# Mutating a minibinder against a Kurthia YbgA family protein

## The starting design

The starting design is a 69-residue minibinder that lays its second and third helices against a mostly helical surface of its target, a YbgA family protein from Kurthia. All structures and effects on binding here are computed predictions, not measurements.

Target: MKQQEQLWATKKYHVMFYSQKHYEQIRHMMRERCTIEALQQTIDEALRQSPTLGSQINAIQHMWGYFKKMATPDEKATYVTLLEKRDVWQLLDYIRTLADRYNVSYLQKSTILQQRLS

Starting binder: QLTPEERAEDERFERLARRVRRYLRRRGVSERLINQVVPQADETARDYHRDTFPEFLSLAEVFVEFLQQ

Here is the predicted structure of the unmutated complex.
Amino acid sequence: MKQQEQLWATKKYHVMFYSQKHYEQIRHMMRERCTIEALQQTIDEALRQSPTLGSQINAIQHMWGYFKKMATPDEKATYVTLLEKRDVWQLLDYIRTLADRYNVSYLQKSTILQQRLS
Amino acid sequence: QLTPEERAEDERFERLARRVRRYLRRRGVSERLINQVVPQADETARDYHRDTFPEFLSLAEVFVEFLQQ
């Protein structure tokens, strides 16, 4: 399960961004100690879905949680402004910027933040 | 609102998290790394219904190794 746990750690927010349904399915599969092959197949299926604004914002809000206790008032204000605009790409870029600024390794390894966003 | 059962479970996992933090700190794991891995191990342990110190610690150690790669 070490291999599965590490793969899921890189893909968790990517899957959540695309499909809450598949995110919940994978949580169940992991609880049942799924094979690495089943995990990869379900991740691939999730990433073929068409994300909704709702699933995108939900994943972003979860990742923002890493910064709630360390973000400055200016950083929180910037996040709130971007969130109000529903500017998904700028939100992802901002989260990536904060992950680098604060050296949040877990987020730096998350594939959703490793996309070319420009 | 949390039920009495949910509150008891939450307190159990909070105690486990504190024990694991102390253990990792004694093993020389940096506070920065502890603060990143323990919340993830906590979420995972709750998802798996695994409420023992060895199981929680095992998950935390997997994430320590992951972040050190």
């Amino acid at each position: 399960m070490k291999q599965q746990e590490q793969l899921w750690a890189t893909k968790k927010y990517h899957v959540m961004f695309y499909s809450q349904k598949h995110y919940e399915q994978i949580r169940h599969m992991m609880r049942e100690r799924c094979t690495i092959e089943a995990l990869q197949q379900t991740i691939d299926e999730a990433l073929r879905q068409s994300p909704t604004l709702g699933s995108q914002i939900n994943a972003i809000q979860h990742m923002w949680g890493y910064f709630k206790k360390m973000a400055t008032p200016d950083e929180k204000a910037t996040y709130v402004t971007l969130l109000e605009k529903r500017d998904v790409w700028q939100l992802l870029d901002y989260i990536r910027t904060l992950a680098d600024r604060y050296n949040v390794s877990y987020l730096q390894k998350s594939t959703i933040l490793q996309q070319r966003l420009s | 609102q949390l039920t009495p059962e949910e509150r008891a479970e939450d307190e159990r996992f909070e105690r486990l998290a504190r024990r694991v933090r102390r253990y990792l700190r004694r093993r020389g794991v940096s506070e920065r790394l502890i603060n990143q891995v323990v919340p993830q191990a906590d979420e995972t342990a709750r998802d798996y219904h695994r409420d023992t110190f060895p199981e929680f610690l095992s998950l935390a150690e997997v994430f320590v190794e992951f972040l050190q790669q």

Helix 2 makes largely polar contacts. Its Gln40 hydrogen-bonds to target Tyr66, while Glu43 and Asp47 form salt bridges with target Lys12 and Arg27. Helix 3 is more hydrophobic, gathering Phe63, Phe66 and Leu67 around target Tyr106.

Each design is made from, and compared with, the best one so far, called the parent.

## Design 1: E65F

E65F makes predicted binding much weaker. Glu65, on binder helix 3, forms a salt bridge with target Lys2. Phenylalanine cannot pair with that charge, but the mutant has no reliable placement on the target, so the contacts cannot establish the cause. The parent stays.

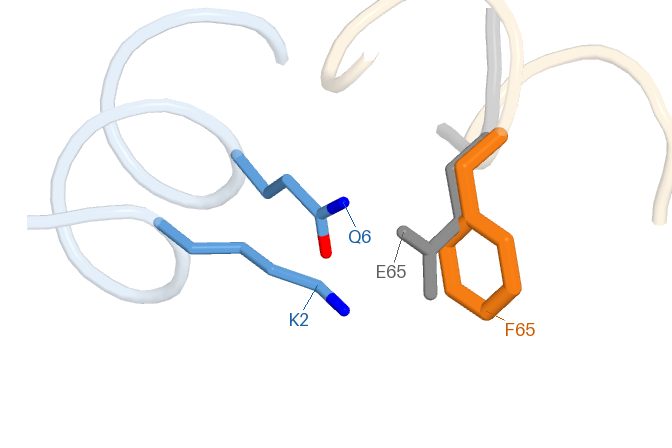
E65F laid onto the parent's pose near target Lys2 and Gln6, with the old side chain gray, the new one orange and target residues blue. Here and below, any dashes link polar atoms that lie close in one sampled model; a bond that most other predictions lack is treated as absent in the text.

## Design 2: F63Y

Relative to the parent, F63Y makes the modelled interaction neither stronger nor weaker. Either ring rests against target Tyr106 from helix 3, suggesting that the added hydroxyl contributes little here. The mutation is not kept.

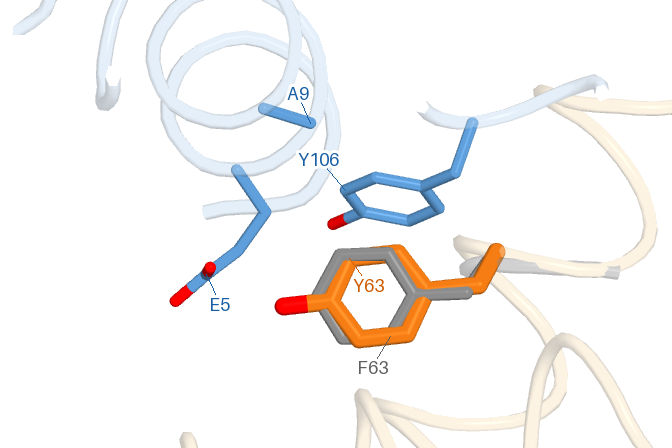
F63Y with target Glu5, Ala9 and Tyr106.

## Design 3: Q40R

Our model suggests that Q40R hinders recognition of the target. Arginine preserves glutamine's hydrogen bond to target Tyr66 and its contact with Tyr106, and also leans against Tyr66. The cost may come instead from placing a positive charge near target Lys12. Gln40 stays.

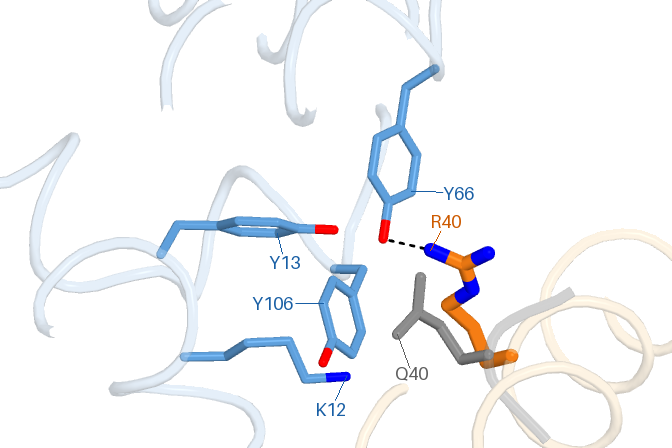
Q40R with target Lys12, Tyr13, Tyr66 and Tyr106.

## Design 4: Q40E+F66W

With Q40E+F66W, predicted binding improves. Binder Glu40 keeps glutamine's partners and adds a salt bridge to target Lys12 and a hydrogen bond to Tyr13, as suits a carboxylate among amine and hydroxyl groups. Binder Trp66 occupies phenylalanine's site among target Gln6, Ala9, Thr10, Tyr106 and Lys109, and adds a hydrogen bond to Thr10, which an indole NH can supply.

Either mutation, or both, could account for the gain. This design becomes the parent.

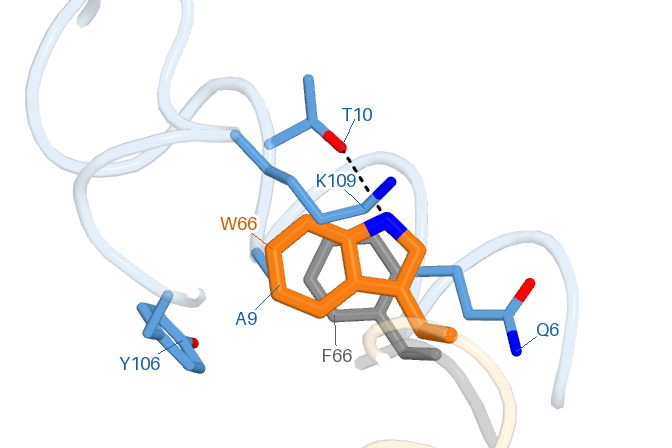
F66W with target Gln6, Ala9, Thr10, Tyr106 and Lys109.

## Design 5: F63Y

In the new parent, F63Y makes computed binding much weaker. Binder residue 63 now touches target Ala9 rather than Tyr106, whichever ring it carries. The contacts do not explain the loss, though the hydroxyl may be harder to accommodate in this setting. A mutation that is neutral in one parent need not be neutral in another. Phe63 stays.

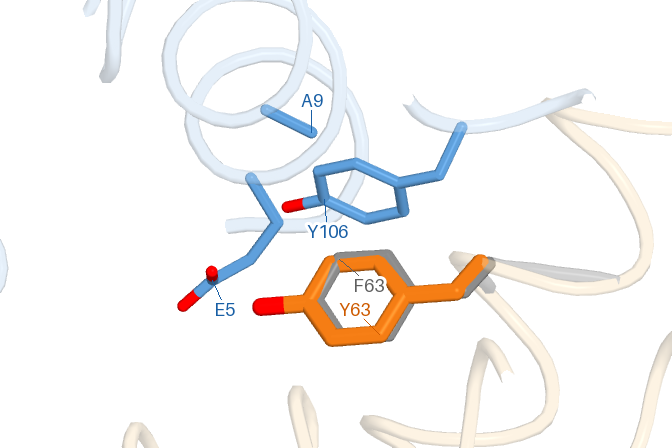
F63Y beside target Glu5, Ala9 and Tyr106.

## Design 6: D47E+Q69R

Relative to the parent, D47E+Q69R makes the predicted interaction much weaker. On helix 2, Asp47 pairs with both target Arg27 and Arg31, whereas the longer glutamate engages only Arg27. At the binder's C-terminus, Gln69 just grazes target Gln6 and Lys109, while Arg69 hydrogen-bonds to both. The lost salt bridge is a plausible cause, but neither mutation is tested alone. Both are dropped.

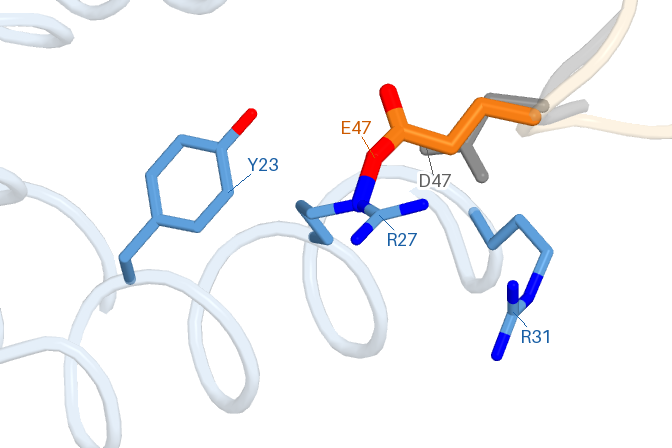
D47E with target Tyr23, Arg27 and Arg31.

## Design 7: R50W

Our model suggests that R50W greatly hinders recognition. Arg50, in the loop after helix 2, sits near the like charge of target Arg33. Tryptophan removes that apparent repulsion but makes only glancing contact, and elsewhere binder Arg32 loses a hydrogen bond to target Ser105. Perhaps the large ring has nowhere to bury itself. Arg50 stays.

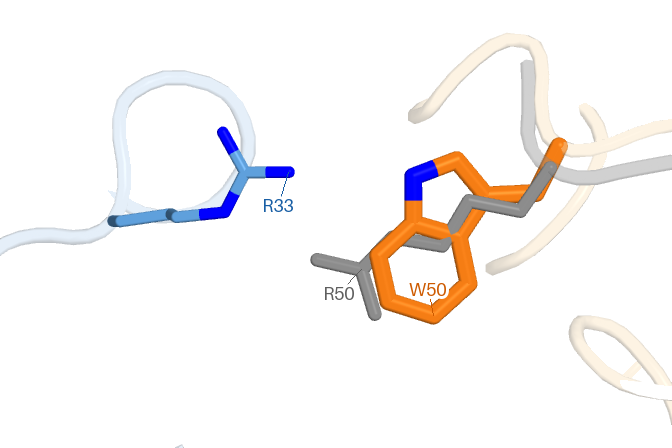
R50W with target Arg33.

## Design 8: P39R

Predicted binding is essentially unaffected by P39R. Pro39, in helix 2, has no consistent partner on the target. Arginine reaches target Gly65 and Tyr66 and hydrogen-bonds to the backbone of His62, yet these extra contacts bring no clear benefit. The parent is unchanged.

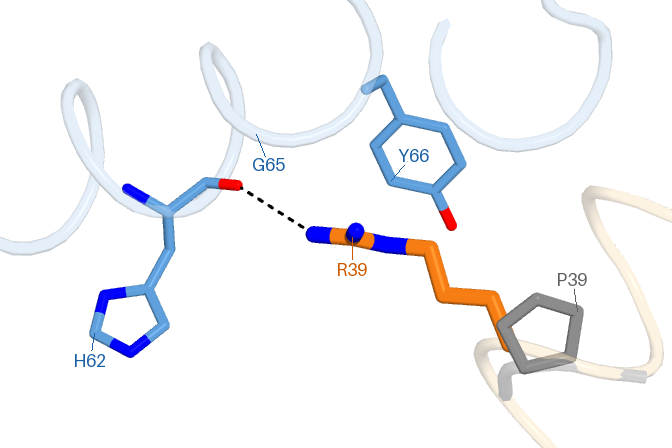
P39R with target His62, Gly65 and Tyr66.

## Design 9: L59H

With L59H, the binder is expected to hold the target less firmly. Leu59, on helix 3, lies against target Glu5. Histidine hydrogen-bonds to that glutamate instead, while binder Tyr48 loses both its hydrogen bond and its packing there. The new polar contact seems not to repay what it displaces, and Leu59 stays.

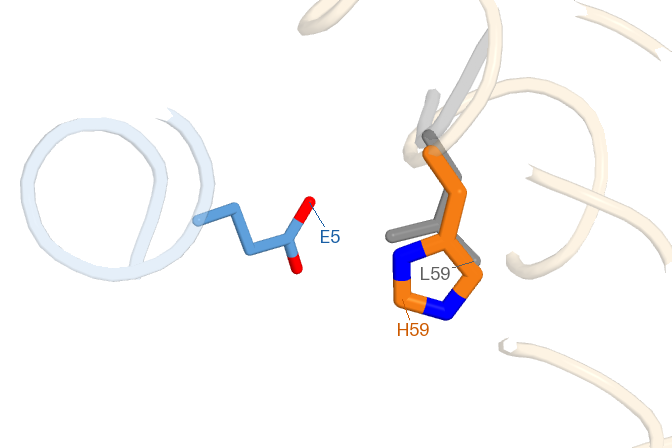
L59H with target Glu5.

## Design 10: E40W+W66D

E40W+W66D makes predicted binding much weaker, leaving no trustworthy bound arrangement. A bulky ring replaces the carboxylate that engages target Lys12, Tyr13 and Tyr66, and a small acid replaces the ring nestled by target Ala9 and Tyr106. Either mismatch could be responsible. Neither mutation is kept.

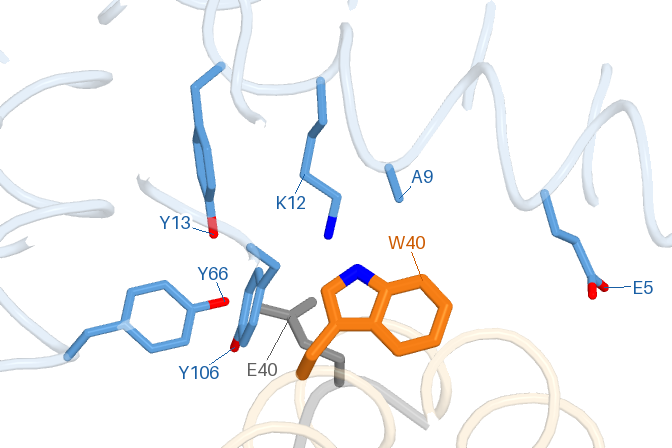
E40W with target Lys12, Tyr13, Tyr66 and Tyr106.

## Design 11: Y48W

Relative to the parent, Y48W makes the modelled interaction stronger. At the end of helix 2, Tyr48 hydrogen-bonds to target Glu5 and lies against Glu5, Met30 and Arg31. Tryptophan gives up the hydrogen bond and the Arg31 contact but reaches target Trp8 and Arg27, suggesting that a broader ring is worth more here than a hydroxyl.

Nearby, binder Asp47 gains a hydrogen bond to target Tyr23, and binder Arg50 bonds to the backbone of target Met30. This design becomes the parent.

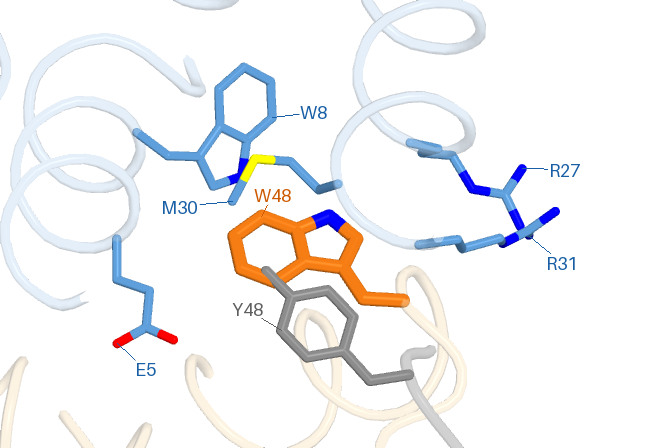
Y48W with target Glu5, Trp8, Arg27, Met30 and Arg31.

## Design 12: P39R

Our model suggests that P39R now enhances recognition. Where proline makes no lasting contact, arginine again lies along target Gly65 and Tyr66, this time without bonding to His62. Binder Gln36 loses its hydrogen bond to the backbone of target Asn103. The added packing may help, but the contacts do not show why the gain appears only in the Trp48 parent. P39R is carried forward.

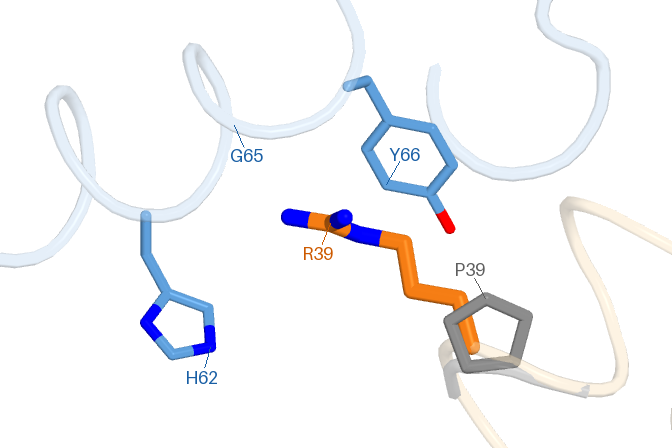
P39R beside target His62, Gly65 and Tyr66.

## Design 13: E55D+W66Q

Under E55D+W66Q, computed binding suffers greatly. Glu55, on helix 3, forms a salt bridge with target Arg33, which the shorter aspartate scarcely reaches. Binder Gln66 contacts only target Gln6, giving up tryptophan's hold on Ala9, Thr10, Tyr106 and Lys109. Both smaller side chains lose contacts, so the blame cannot be divided. The parent stays.

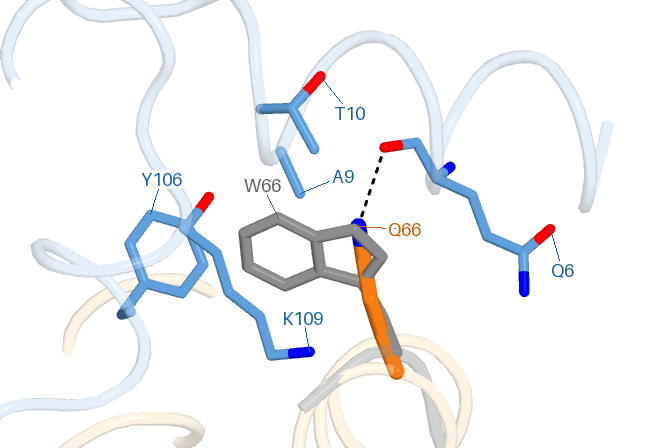
W66Q with target Gln6, Ala9, Thr10, Tyr106 and Lys109.

## Design 14: V62A

With V62A, the binder is predicted to hold the target less firmly. Val62, on helix 3, fits against target Lys2, Glu5 and Gln6. Alanine keeps the backbone hydrogen bond to Gln6 but otherwise touches only Glu5, so valine's branches probably fill useful space. Val62 stays.

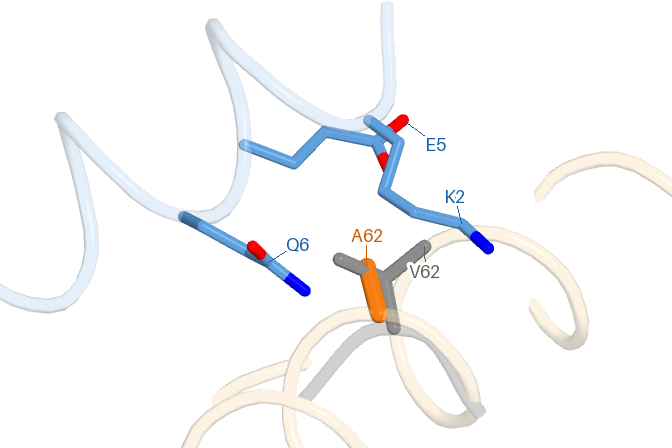
V62A with target Lys2, Glu5 and Gln6.

## Design 15: R32Q+L59H

R32Q+L59H makes modelled binding much weaker. On helix 2, Gln32 keeps arginine's contacts with target Asn103 but trades a hydrogen bond to Ser105 for one to the Tyr102 backbone. Binder His59 again swaps packing for a hydrogen bond at target Glu5, and binder Trp48 loses touch with target Trp8. Since L59H alone is unfavorable in an earlier parent, the cost of R32Q remains uncertain. Both are dropped.

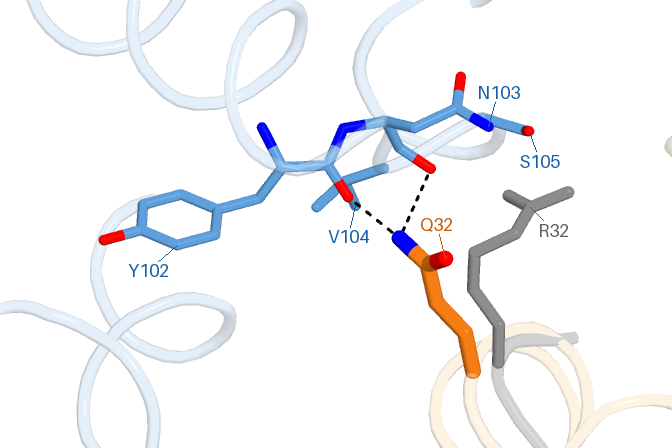
R32Q with target Tyr102, Asn103, Val104 and Ser105.

## Design 16: E65K

Relative to the parent, E65K leaves the predicted interaction about the same. The salt bridge to target Lys2 disappears, and lysine finds no stable partner. That bridge therefore looks dispensable, at least in this parent, and its loss is unlikely to explain the E65F result by itself. Glu65 stays.

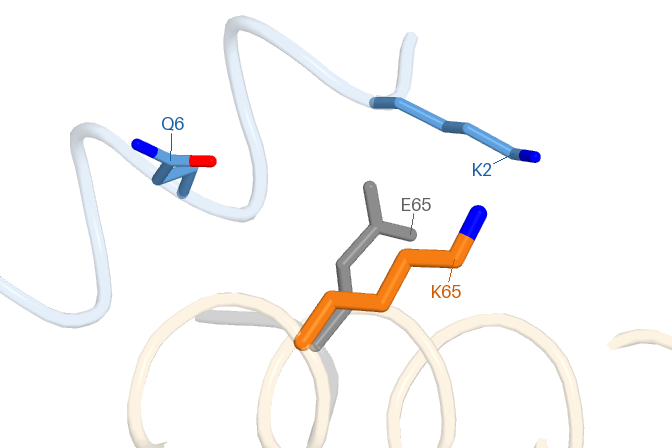
E65K with target Lys2 and Gln6.

## The final design: P39R+Q40E+Y48W+F66W

Design 12 is the best overall. It is predicted to bind far better than the start, and its interface is modelled with confidence.

Final binder: QLTPEERAEDERFERLARRVRRYLRRRGVSERLINQVVREADETARDWHRDTFPEFLSLAEVFVEWLQQ

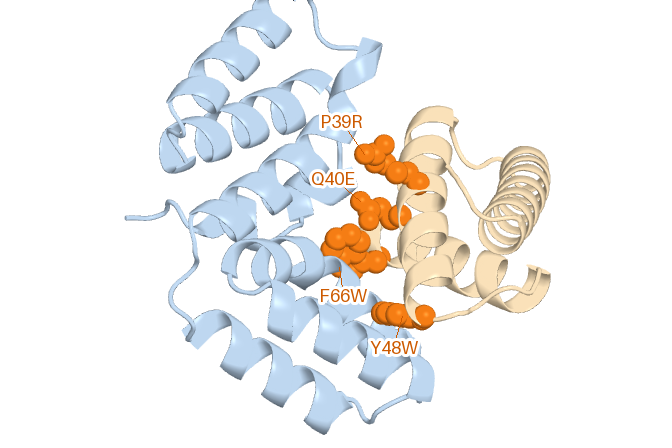
The final complex, with the target pale blue, the binder pale orange and the side chains of P39R, Q40E, Y48W and F66W as orange spheres.

## What this target wants from a binder

The predictions favor large aromatic side chains at two binder positions: Trp48, against target Glu5, Trp8 and Met30, and Trp66, among target Ala9, Thr10 and Tyr106. Only Trp48 is tested on its own. Along helix 3, they prefer the nonpolar Leu59, Val62 and Phe63.

On helix 2, they favor acids facing the target's basic residues and tyrosines: Glu40 toward Lys12, Tyr13 and Tyr66, and Asp47 toward Tyr23 and Arg27, though the support for both comes from paired mutations. Binder Arg39 helps in the final background, and Arg32, Gln36, Glu43 and Glu55 supply further polar contacts.

The predictions argue against arginine at binder position 40, histidine at 59, alanine at 62 and tyrosine at 63, and probably against small polar residues at 66. Large rings appear to need a site to receive them, since tryptophan at 50 and phenylalanine at 65 are both strongly disfavored. Because P39R and F63Y each behave differently in different parents, any of these preferences is worth rechecking when the surrounding interface changes.